# Nanobody variants against a MazG-domain protein

The target was NTP pyrophosphohydrolase MazG putative catalytic core domain-containing protein.

Target sequence: MNQIQIGINEIAGARRLAEHCHRQALNAGWWNDPETGEPHELTPERFAQKLCLIHSEVSEAMEGHRKGLMDDKLPHRQMTEVELADAVIRIFDLGGRAGHDIIGAVIEKLAYNAERADHKPENRAAPGGKKY

Starting nanobody (VHH), numbered sequentially rather than by an antibody scheme: QVQLVESGGGMVQPGGSLRLSCAASGFDSSKYGLSWVRRAPGKGPEWVSYINPSGSILIYADSVKGRFTISRDNAKNTLYLQMNSLKPEDTALYYCARLDIFRPNVDPYWGQGTQVTVSS

Here is the predicted structure of the unmutated complex.
């Protein structure tokens, strides 16, 4: 049986970083109307918009990978690294707004995936197995 | 009624080992995450380790990671803590708890504790 062994401070630190991403977005006004200052509701449409913005960061990472680019703003890092970081920041912001414990869910999902037959290497090669 | 009964404590010299057991009854322990918590003399409770229902997630306090190993036997409703390389600062009353760090609103249950003393 595959096991995940994690220190409690690792979990707490990751949760604090996720909370920081959302707090920074709040402080920057990303959840307020830019002209009136009024708070936005998290409507189904706005939730979908935020999901699309996460996708846009992943698409930028793909472009950086395809062209072998370094990041324009952090030129000591590859563009793929920074655009994936941007996607993570957006995920933690949206999760924070929606009241989601993304870090807890990641840990529980990692354990679930480790137990599924279709994630084991021998089963990935079998008919019907996932390749990734 | 939910009961958690610890055993396996005792006196040991620094560098020694002990294995704690916790017998659960009155509920299906296989559906719950379980924890070890300790209380050193004059101190508040310190969470030590957690294991999820399937045993696929093991979480440790940084002070014990690499020295302690949590495990469970769901067929026997039993939780274990193997403690190696024991230090005087590990001296404490060790409790078995139904305390789930992923589900903080589930009512916790505690055992009576078993004493571990690490002394020259």
């Amino acid at each position: 049986m595959n096991q995940i062994q994690i220190g409690i401070n690792e979990i707490a630190g990751a949760r604090r970083l996720a909370e920081h991403c959302h707090r920074q977005a709040l402080n920057a006004g990303w959840w307020n109307d830019p002209e009136t200052g009024e708070p936005h509701e998290l409507t189904p449409e706005r939730f979908a918009q935020k999901l699309c913005l996460i996708h846009s960061e992943v698409s930028e990472a793909m472009e950086g990978h395809r062209k072998g680019l370094m990041d324009d703003k952090l030129p000591h890092r590859q563009m793929t690294e920074v655009e994936l970081a941007d996607a993570v920041i957006r995920i933690f912001d949206l999760g924070g707004r929606a009241g989601h414990d993304i870090i807890g869910a990641v840990i529980e999902k990692l354990a679930y995936n480790a137990e599924r037959a279709d994630h084991k290497p021998e089963n990935r090669a079998a008919p019907g197995g996932k390749k990734y | 009624q939910v009961q958690l009964v610890e055993s396996g404590g005792g006196m040991v010299q620094p560098g020694g080992s002990l294995r704690l057991s916790c017998a659960a009854s009155g509920f299906d322990s296989s559906k719950y995450g379980l924890s070890w918590v300790r209380r050193a003399p004059g101190k508040g409770p310190e969470w030590v380790s957690y294991i999820n229902p399937s045993g696929s997630i093991l979480i440790y306090a940084d002070s014990v990671k690499g020295r302690f190993t949590i495990s469970r036997d769901n067929a026997k409703n039993t939780l274990y803590l193997q403690m190696n390389s024991l230090k005087p600062e590990d001296t404490a009353l060790y409790y078995c708890a139904r305390l789930d760090i992923f589900r903080p609103n589930v009512d916790p249950y505690w055992g009576q504790g078993t004493q571990v003393t690490v002394s020259s």

All structures and binding outcomes here were predicted by computation, and none was measured.

## Trial 1: I57T and L58N

Predicted affinity fell when I57T and L58N were made together in CDR2. Both replaced a hydrophobic side chain with a smaller, polar one. Neither the starting nanobody nor the variant could be placed reliably on the target, so contacts could not explain the fall. The starting sequence remained the working design.

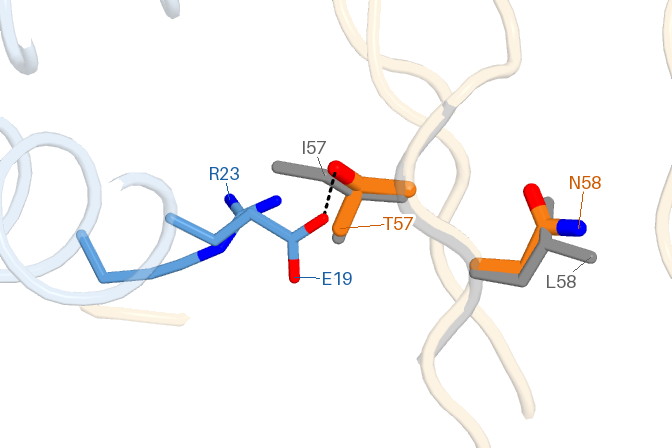
I57T and L58N near target E19 and R23, with the old binder laid onto the new pose, old side chains in gray, new ones in orange and target residues in blue. The close-ups each come from a single predicted structure, whose polar contacts are dashed; the text goes by what most predictions agree on, which may be fewer bonds.

## Trial 2: L58Y and F102I

Combining L58Y in CDR2 with F102I in CDR3 gave a poorer predicted binder. One loop gained an aromatic ring and the other lost one. The binding mode was still uncertain, leaving no structural explanation, and neither substitution was kept.

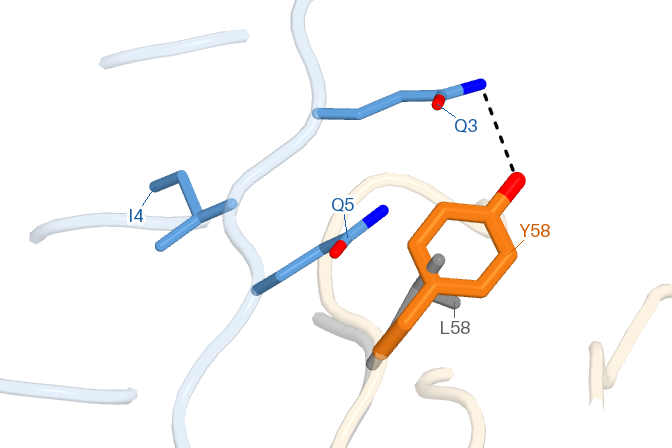
L58Y with target Q3, I4 and Q5.

## Trial 3: G55Q and F102I

With G55Q in CDR2 and F102I in CDR3, predicted affinity stayed about level. This variant did adopt a defined pose, in which the backbone of binder Q55 hydrogen-bonded to target Q3 and binder I102 lay against the target helix at G104, I107 and E108. Plausible contacts did not amount to an improvement, and the working design was unchanged.

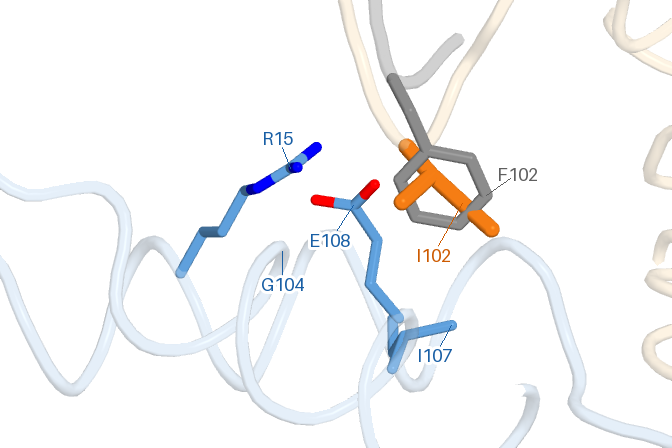
F102I with target R15, G104, I107 and E108.

## Trial 4: I101T

I101T, in CDR3, raised predicted affinity sharply. Whereas the I101 design had no dependable placement, T101 hydrogen-bonded to target R15 through both its backbone and its side chain. In this pose, binder F102 rested on target G104, I107 and E108, while CDR2 paired backbone to backbone with the target strand at I4 and I6.

Threonine is branched like isoleucine but smaller, with a hydroxyl, and may have been easier to accommodate beside the arginine. Without a reliable earlier pose, it was unclear how much the hydrogen bonds themselves contributed. I101T entered the working design.

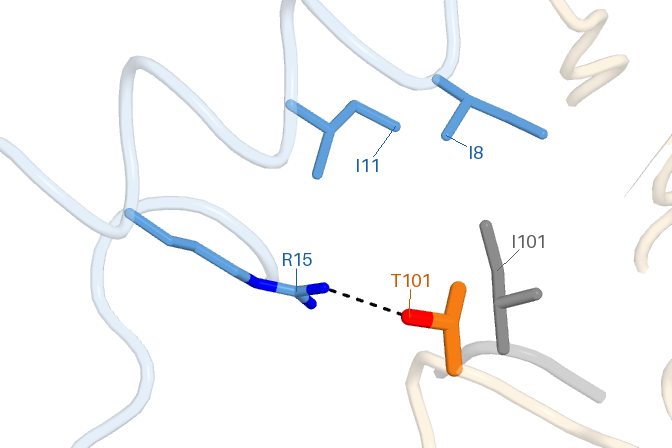
I101T with target I8, I11 and R15.

## Trial 5: S56H

The CDR2 substitution S56H made the nanobody a poorer predicted binder. Serine had contributed only a main-chain hydrogen bond with target I4. Histidine kept it, reached target M1, N2, A114, E115 and D118, and hydrogen-bonded to D118.

Elsewhere, binder I57 traded target E108 for I4, binder Y60 met target Q5, and binder L58 lost contact with target Q3. The backbone bond from binder T101 to target R15 also disappeared. These losses may have outweighed the histidine's added contacts in this background, and the working design retained S56.

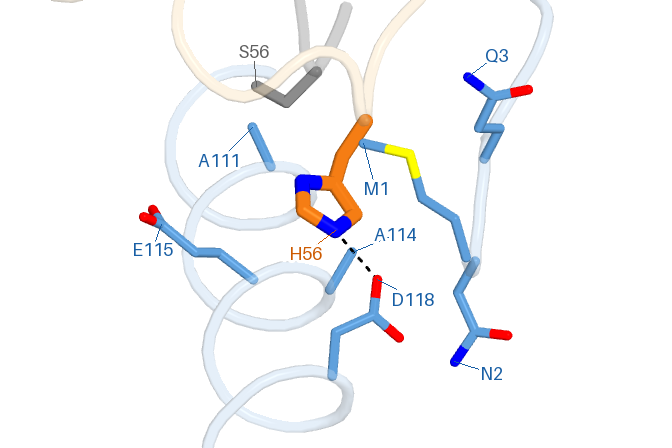
S56H with target M1, N2, Q3, A111, A114, E115 and D118.

## Trial 6: I57T and F102Y

After I57T and F102Y, predicted affinity fell steeply. In the working design, I57 had covered target I107, E108 and A111, next to binder F102 on target G104, I107 and E108. The variant could no longer be positioned with confidence. Each substitution added a hydroxyl where a nonpolar side chain had met the helix, which could be costly to bury, but their effects were not separated. Both were dropped.

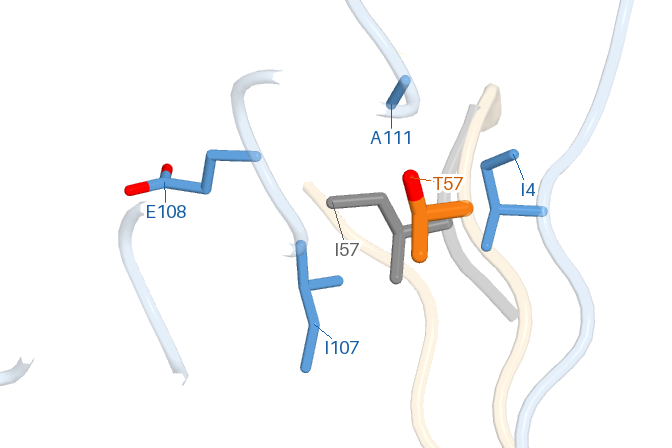
I57T near target I4, I107, E108 and A111, with the variant laid onto the earlier design's pose.

## Trial 7: S56H and T101Y

Pairing S56H with T101Y produced a better predicted binder. Binder position 101 gave up its hydrogen bonds to target R15 and instead set an aromatic ring against target I8 and I11. Binder H56 preserved the main-chain bond to target I4, adding contact with M1, A114 and E115 and a hydrogen bond to D118. Binder D62 gained a bond to the backbone of target I8, and binder I57, L58 and Y60 changed contacts as in trial 5.

This variant differed from that of trial 5 only by T101Y, so tyrosine was favored over threonine when H56 was present. Covering the target's isoleucines was probably worth more than bonding to its arginine. Both substitutions were carried forward.

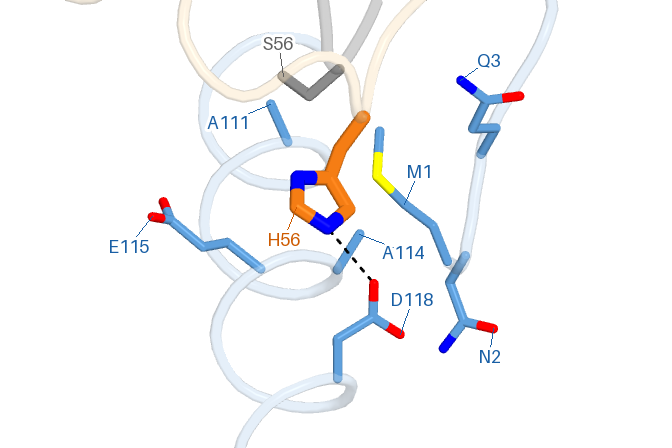
S56H among target M1, N2, Q3, A111, A114, E115 and D118.

## Trial 8: I59P and Y101H

I59P in CDR2, together with Y101H, yielded a far poorer predicted binder. Both original side chains had leaned on target I8 and I11, and the variant had no trustworthy pose. Proline may have distorted the CDR2 strand, while the smaller, more polar histidine may have suited the hydrophobic patch less well. Either or both could have been responsible, and the working design stood.

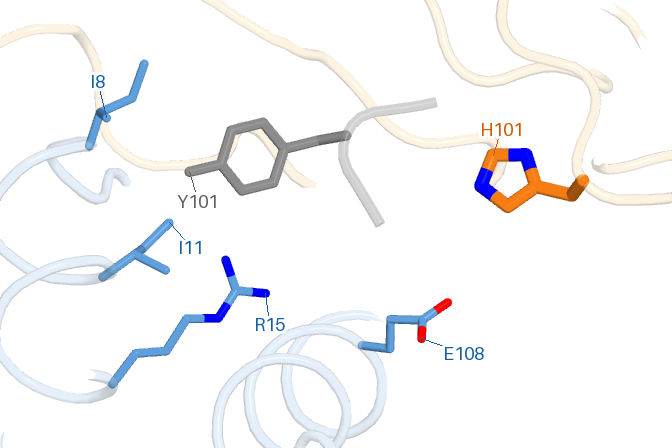
Y101H near target I8, I11, R15 and E108, with the variant laid onto the earlier design's pose.

## Trial 9: I57L and Y101F

The pair I57L and Y101F brought a rise in predicted affinity. Neither position changed partners: binder L57 sat against target I4, I107 and A111, and binder F101 against target I8 and I11. Binder Y60 lost its contact with target Q5.

The contacts therefore did not explain the gain. Leucine's different branching may have fitted better between strand and helix, or removing the tyrosine hydroxyl may have suited a nonpolar surface. Both substitutions joined the working design.

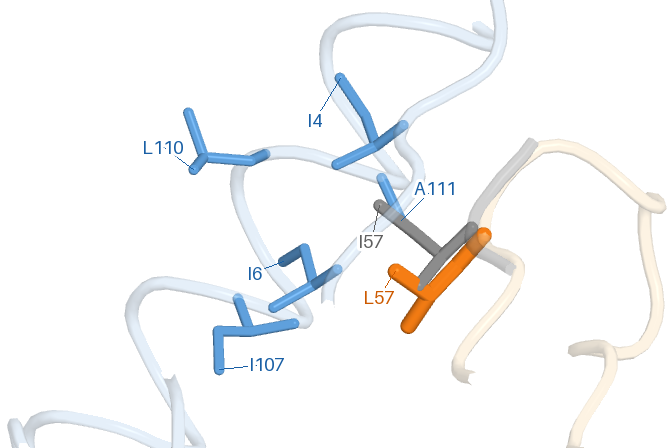
I57L with target I4, I6, I107, L110 and A111.

## Trial 10: S54N and I59M

With S54N and I59M in CDR2, predicted affinity fell a long way. Binder S54 had lain against target E115, and asparagine hydrogen-bonded to it. Methionine at binder position 59 touched target I8 and I11, as isoleucine had.

Nearby, binder Y60 lost its main-chain bond with target I6, and binder H56 lost contact with target A114. Binder D62 released the backbone of target I8 while its own backbone gained a bond to target N9. This suggested disturbed pairing along the strand, although neither substitution could be singled out. The variant was set aside.

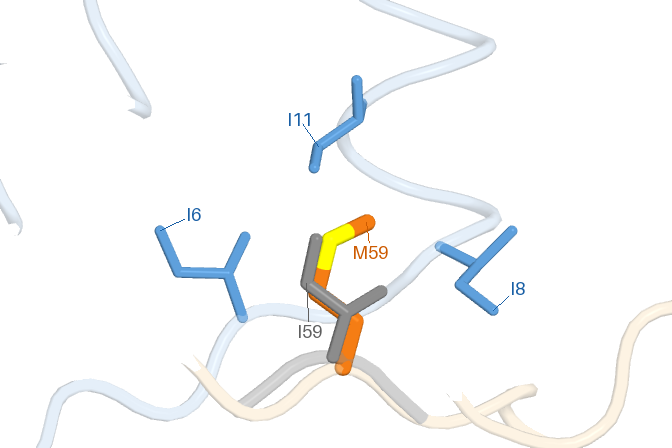
I59M with target I6, I8 and I11.

## Trial 11: H56N and L58Y

The variant carrying H56N and L58Y was a poorer predicted binder. Asparagine kept the main-chain bond with target I4 but exchanged histidine's contacts with target M1, A114, E115 and D118 for contact with A111 and a bond to its backbone. Tyrosine retained leucine's contacts with target Q3 and Q5 and its pairing with I4 and I6. It also hydrogen-bonded to target Q3, while binder G55 lost its backbone bond to that residue. The new polar contacts apparently did not repay those lost, and neither substitution was adopted.

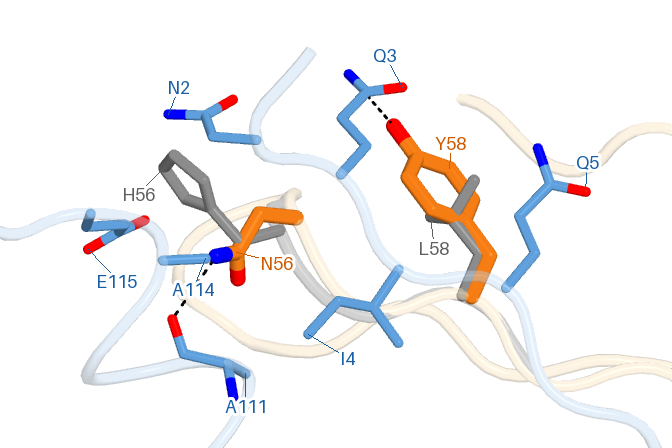
H56N and L58Y with target N2, Q3, I4, Q5, A111, A114 and E115.

## Trial 12: F102K

F102K alone caused a large fall in predicted affinity. Phenylalanine had spread over target G104, I107 and E108, whereas lysine only grazed E108 despite their opposite charges. Binder F101 came away from target I8, and binder D62 lost its bonds to the backbone of target I8 and N9, though binder K65 gained contact with target G7. A glycine leaves an open patch on a helix, which a flat ring probably covered much better than a flexible, charged chain. F102 stayed.

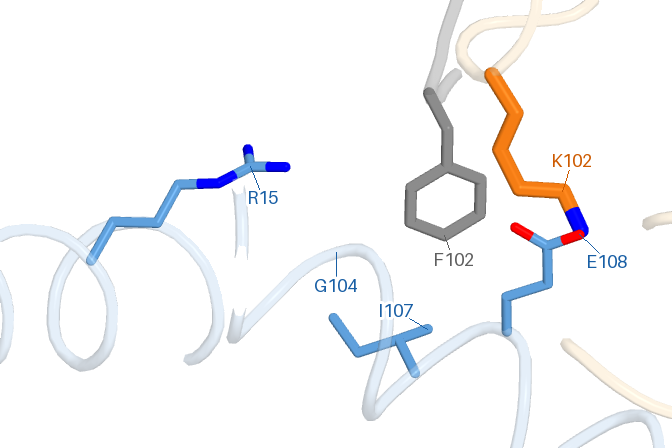
F102K with target R15, G104, I107 and E108.

## Trial 13: F102R

F102R made a much poorer predicted binder. Arginine held no lasting contact with the target, abandoning the helix surface that phenylalanine had occupied. Binder L57 also lost target A111, and binder D62 again lost its bonds to the backbone of target I8 and N9. Together with trial 12, this implied that nonpolar coverage mattered more here than a positive charge near target E108. The working design was unchanged.

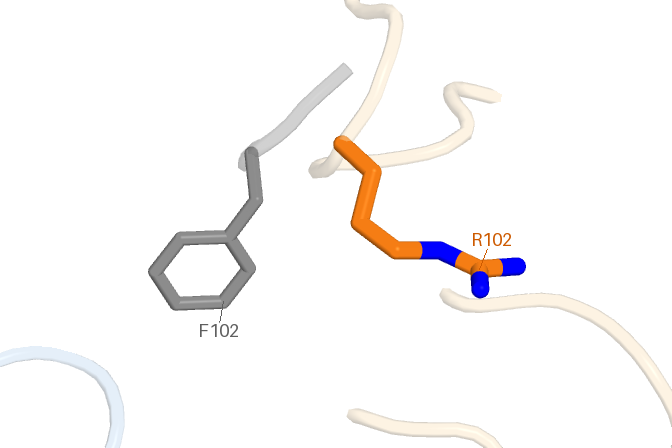
F102R, with the old binder laid onto the new pose and no target residue close enough to be drawn.

## Trial 14: H56L and F102S

When H56L and F102S were combined, predicted affinity fell heavily. Binder H56 had spanned the target's N-terminus and the helix around A114 to D118, and binder F102 had covered target G104, I107 and E108. No reliable placement emerged for the variant. Leucine cannot make histidine's side-chain hydrogen bond, and serine offers little of a ring's surface, so both plausibly contributed. Neither was retained.

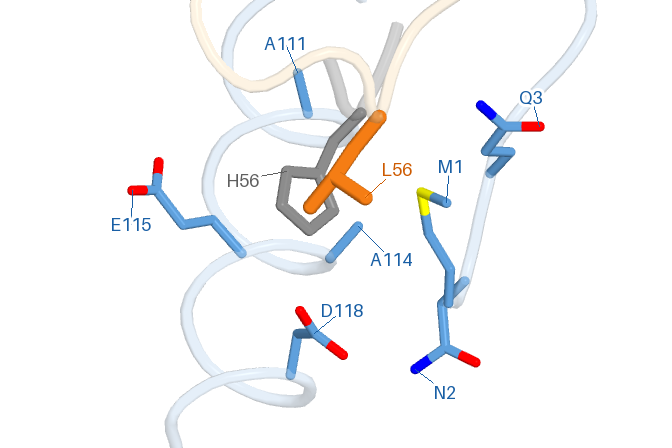
H56L with target M1, N2, Q3, A111, A114, E115 and D118.

## Trial 15: H56S and D107N

H56S, made with D107N in CDR3, lowered predicted affinity. Serine maintained the main-chain bond with target I4 and the contact with E115, and both binder S56 and S54 now hydrogen-bonded to that glutamate. Histidine's contacts with target M1, A114 and D118 were gone. Binder position 107 had no persistent target contact before or after, making the loss of histidine the likelier cause, although an indirect effect on CDR3 could not be excluded. Both substitutions were discarded.

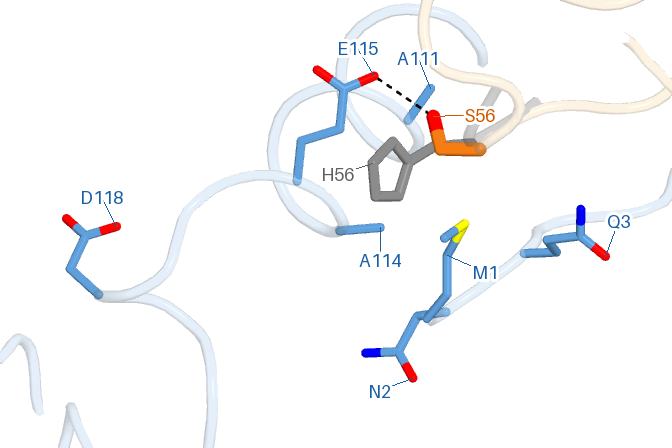
H56S with target M1, N2, Q3, A111, A114, E115 and D118.

## Final design

The best design overall came from trial 9. It differed from the start by S56H, I57L and I101F, and was a far better predicted binder with a confidently modelled interface.

Final sequence: QVQLVESGGGMVQPGGSLRLSCAASGFDSSKYGLSWVRRAPGKGPEWVSYINPSGHLLIYADSVKGRFTISRDNAKNTLYLQMNSLKPEDTALYYCARLDFFRPNVDPYWGQGTQVTVSS

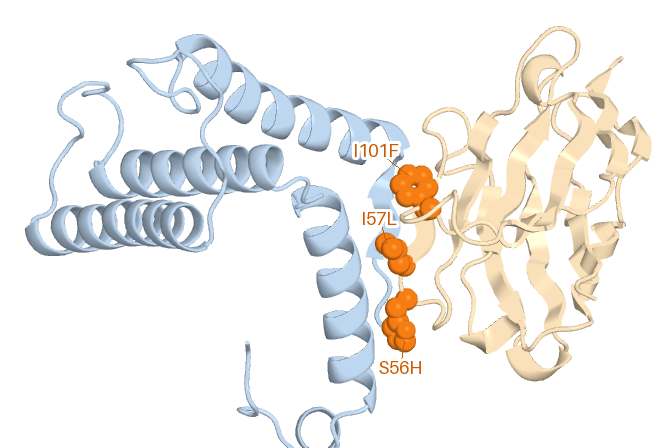
The whole final complex, with the target in pale blue, the binder in pale orange and side chains that differ from the start as orange spheres.

## What the predictions favored

The predictions favored a binder that ran alongside the target's N-terminal strand, with the backbones of binder H56, L58 and Y60 bonding to target I4, I6 and I8. Hydrophobic side chains flanked this pairing. Binder L57 bridged target I4, I107 and A111, while binder I59, F101 and framework W47 gathered around target I8, the first two also covering I11. Position 101 did best with phenylalanine or tyrosine, and position 102 with phenylalanine over target G104, I107 and E108.

Polar contacts completed the site. Histidine at binder position 56 reached target D118 and featured in the best designs alongside an aromatic residue at 101, although it was unfavorable with T101. Binder D62 hydrogen-bonded to target I8 and N9, and binder K65 and R103 formed salt bridges with target E10 and E108, respectively. These three binder positions were never varied.

The clearest thing to avoid was a positive charge at binder position 102. Evidence from paired substitutions also counted, less directly, against threonine at 57, asparagine or tyrosine at 58, and proline or methionine at 59. Extra hydrogen bonds did not raise predicted affinity when they came at the expense of strand pairing or established packing.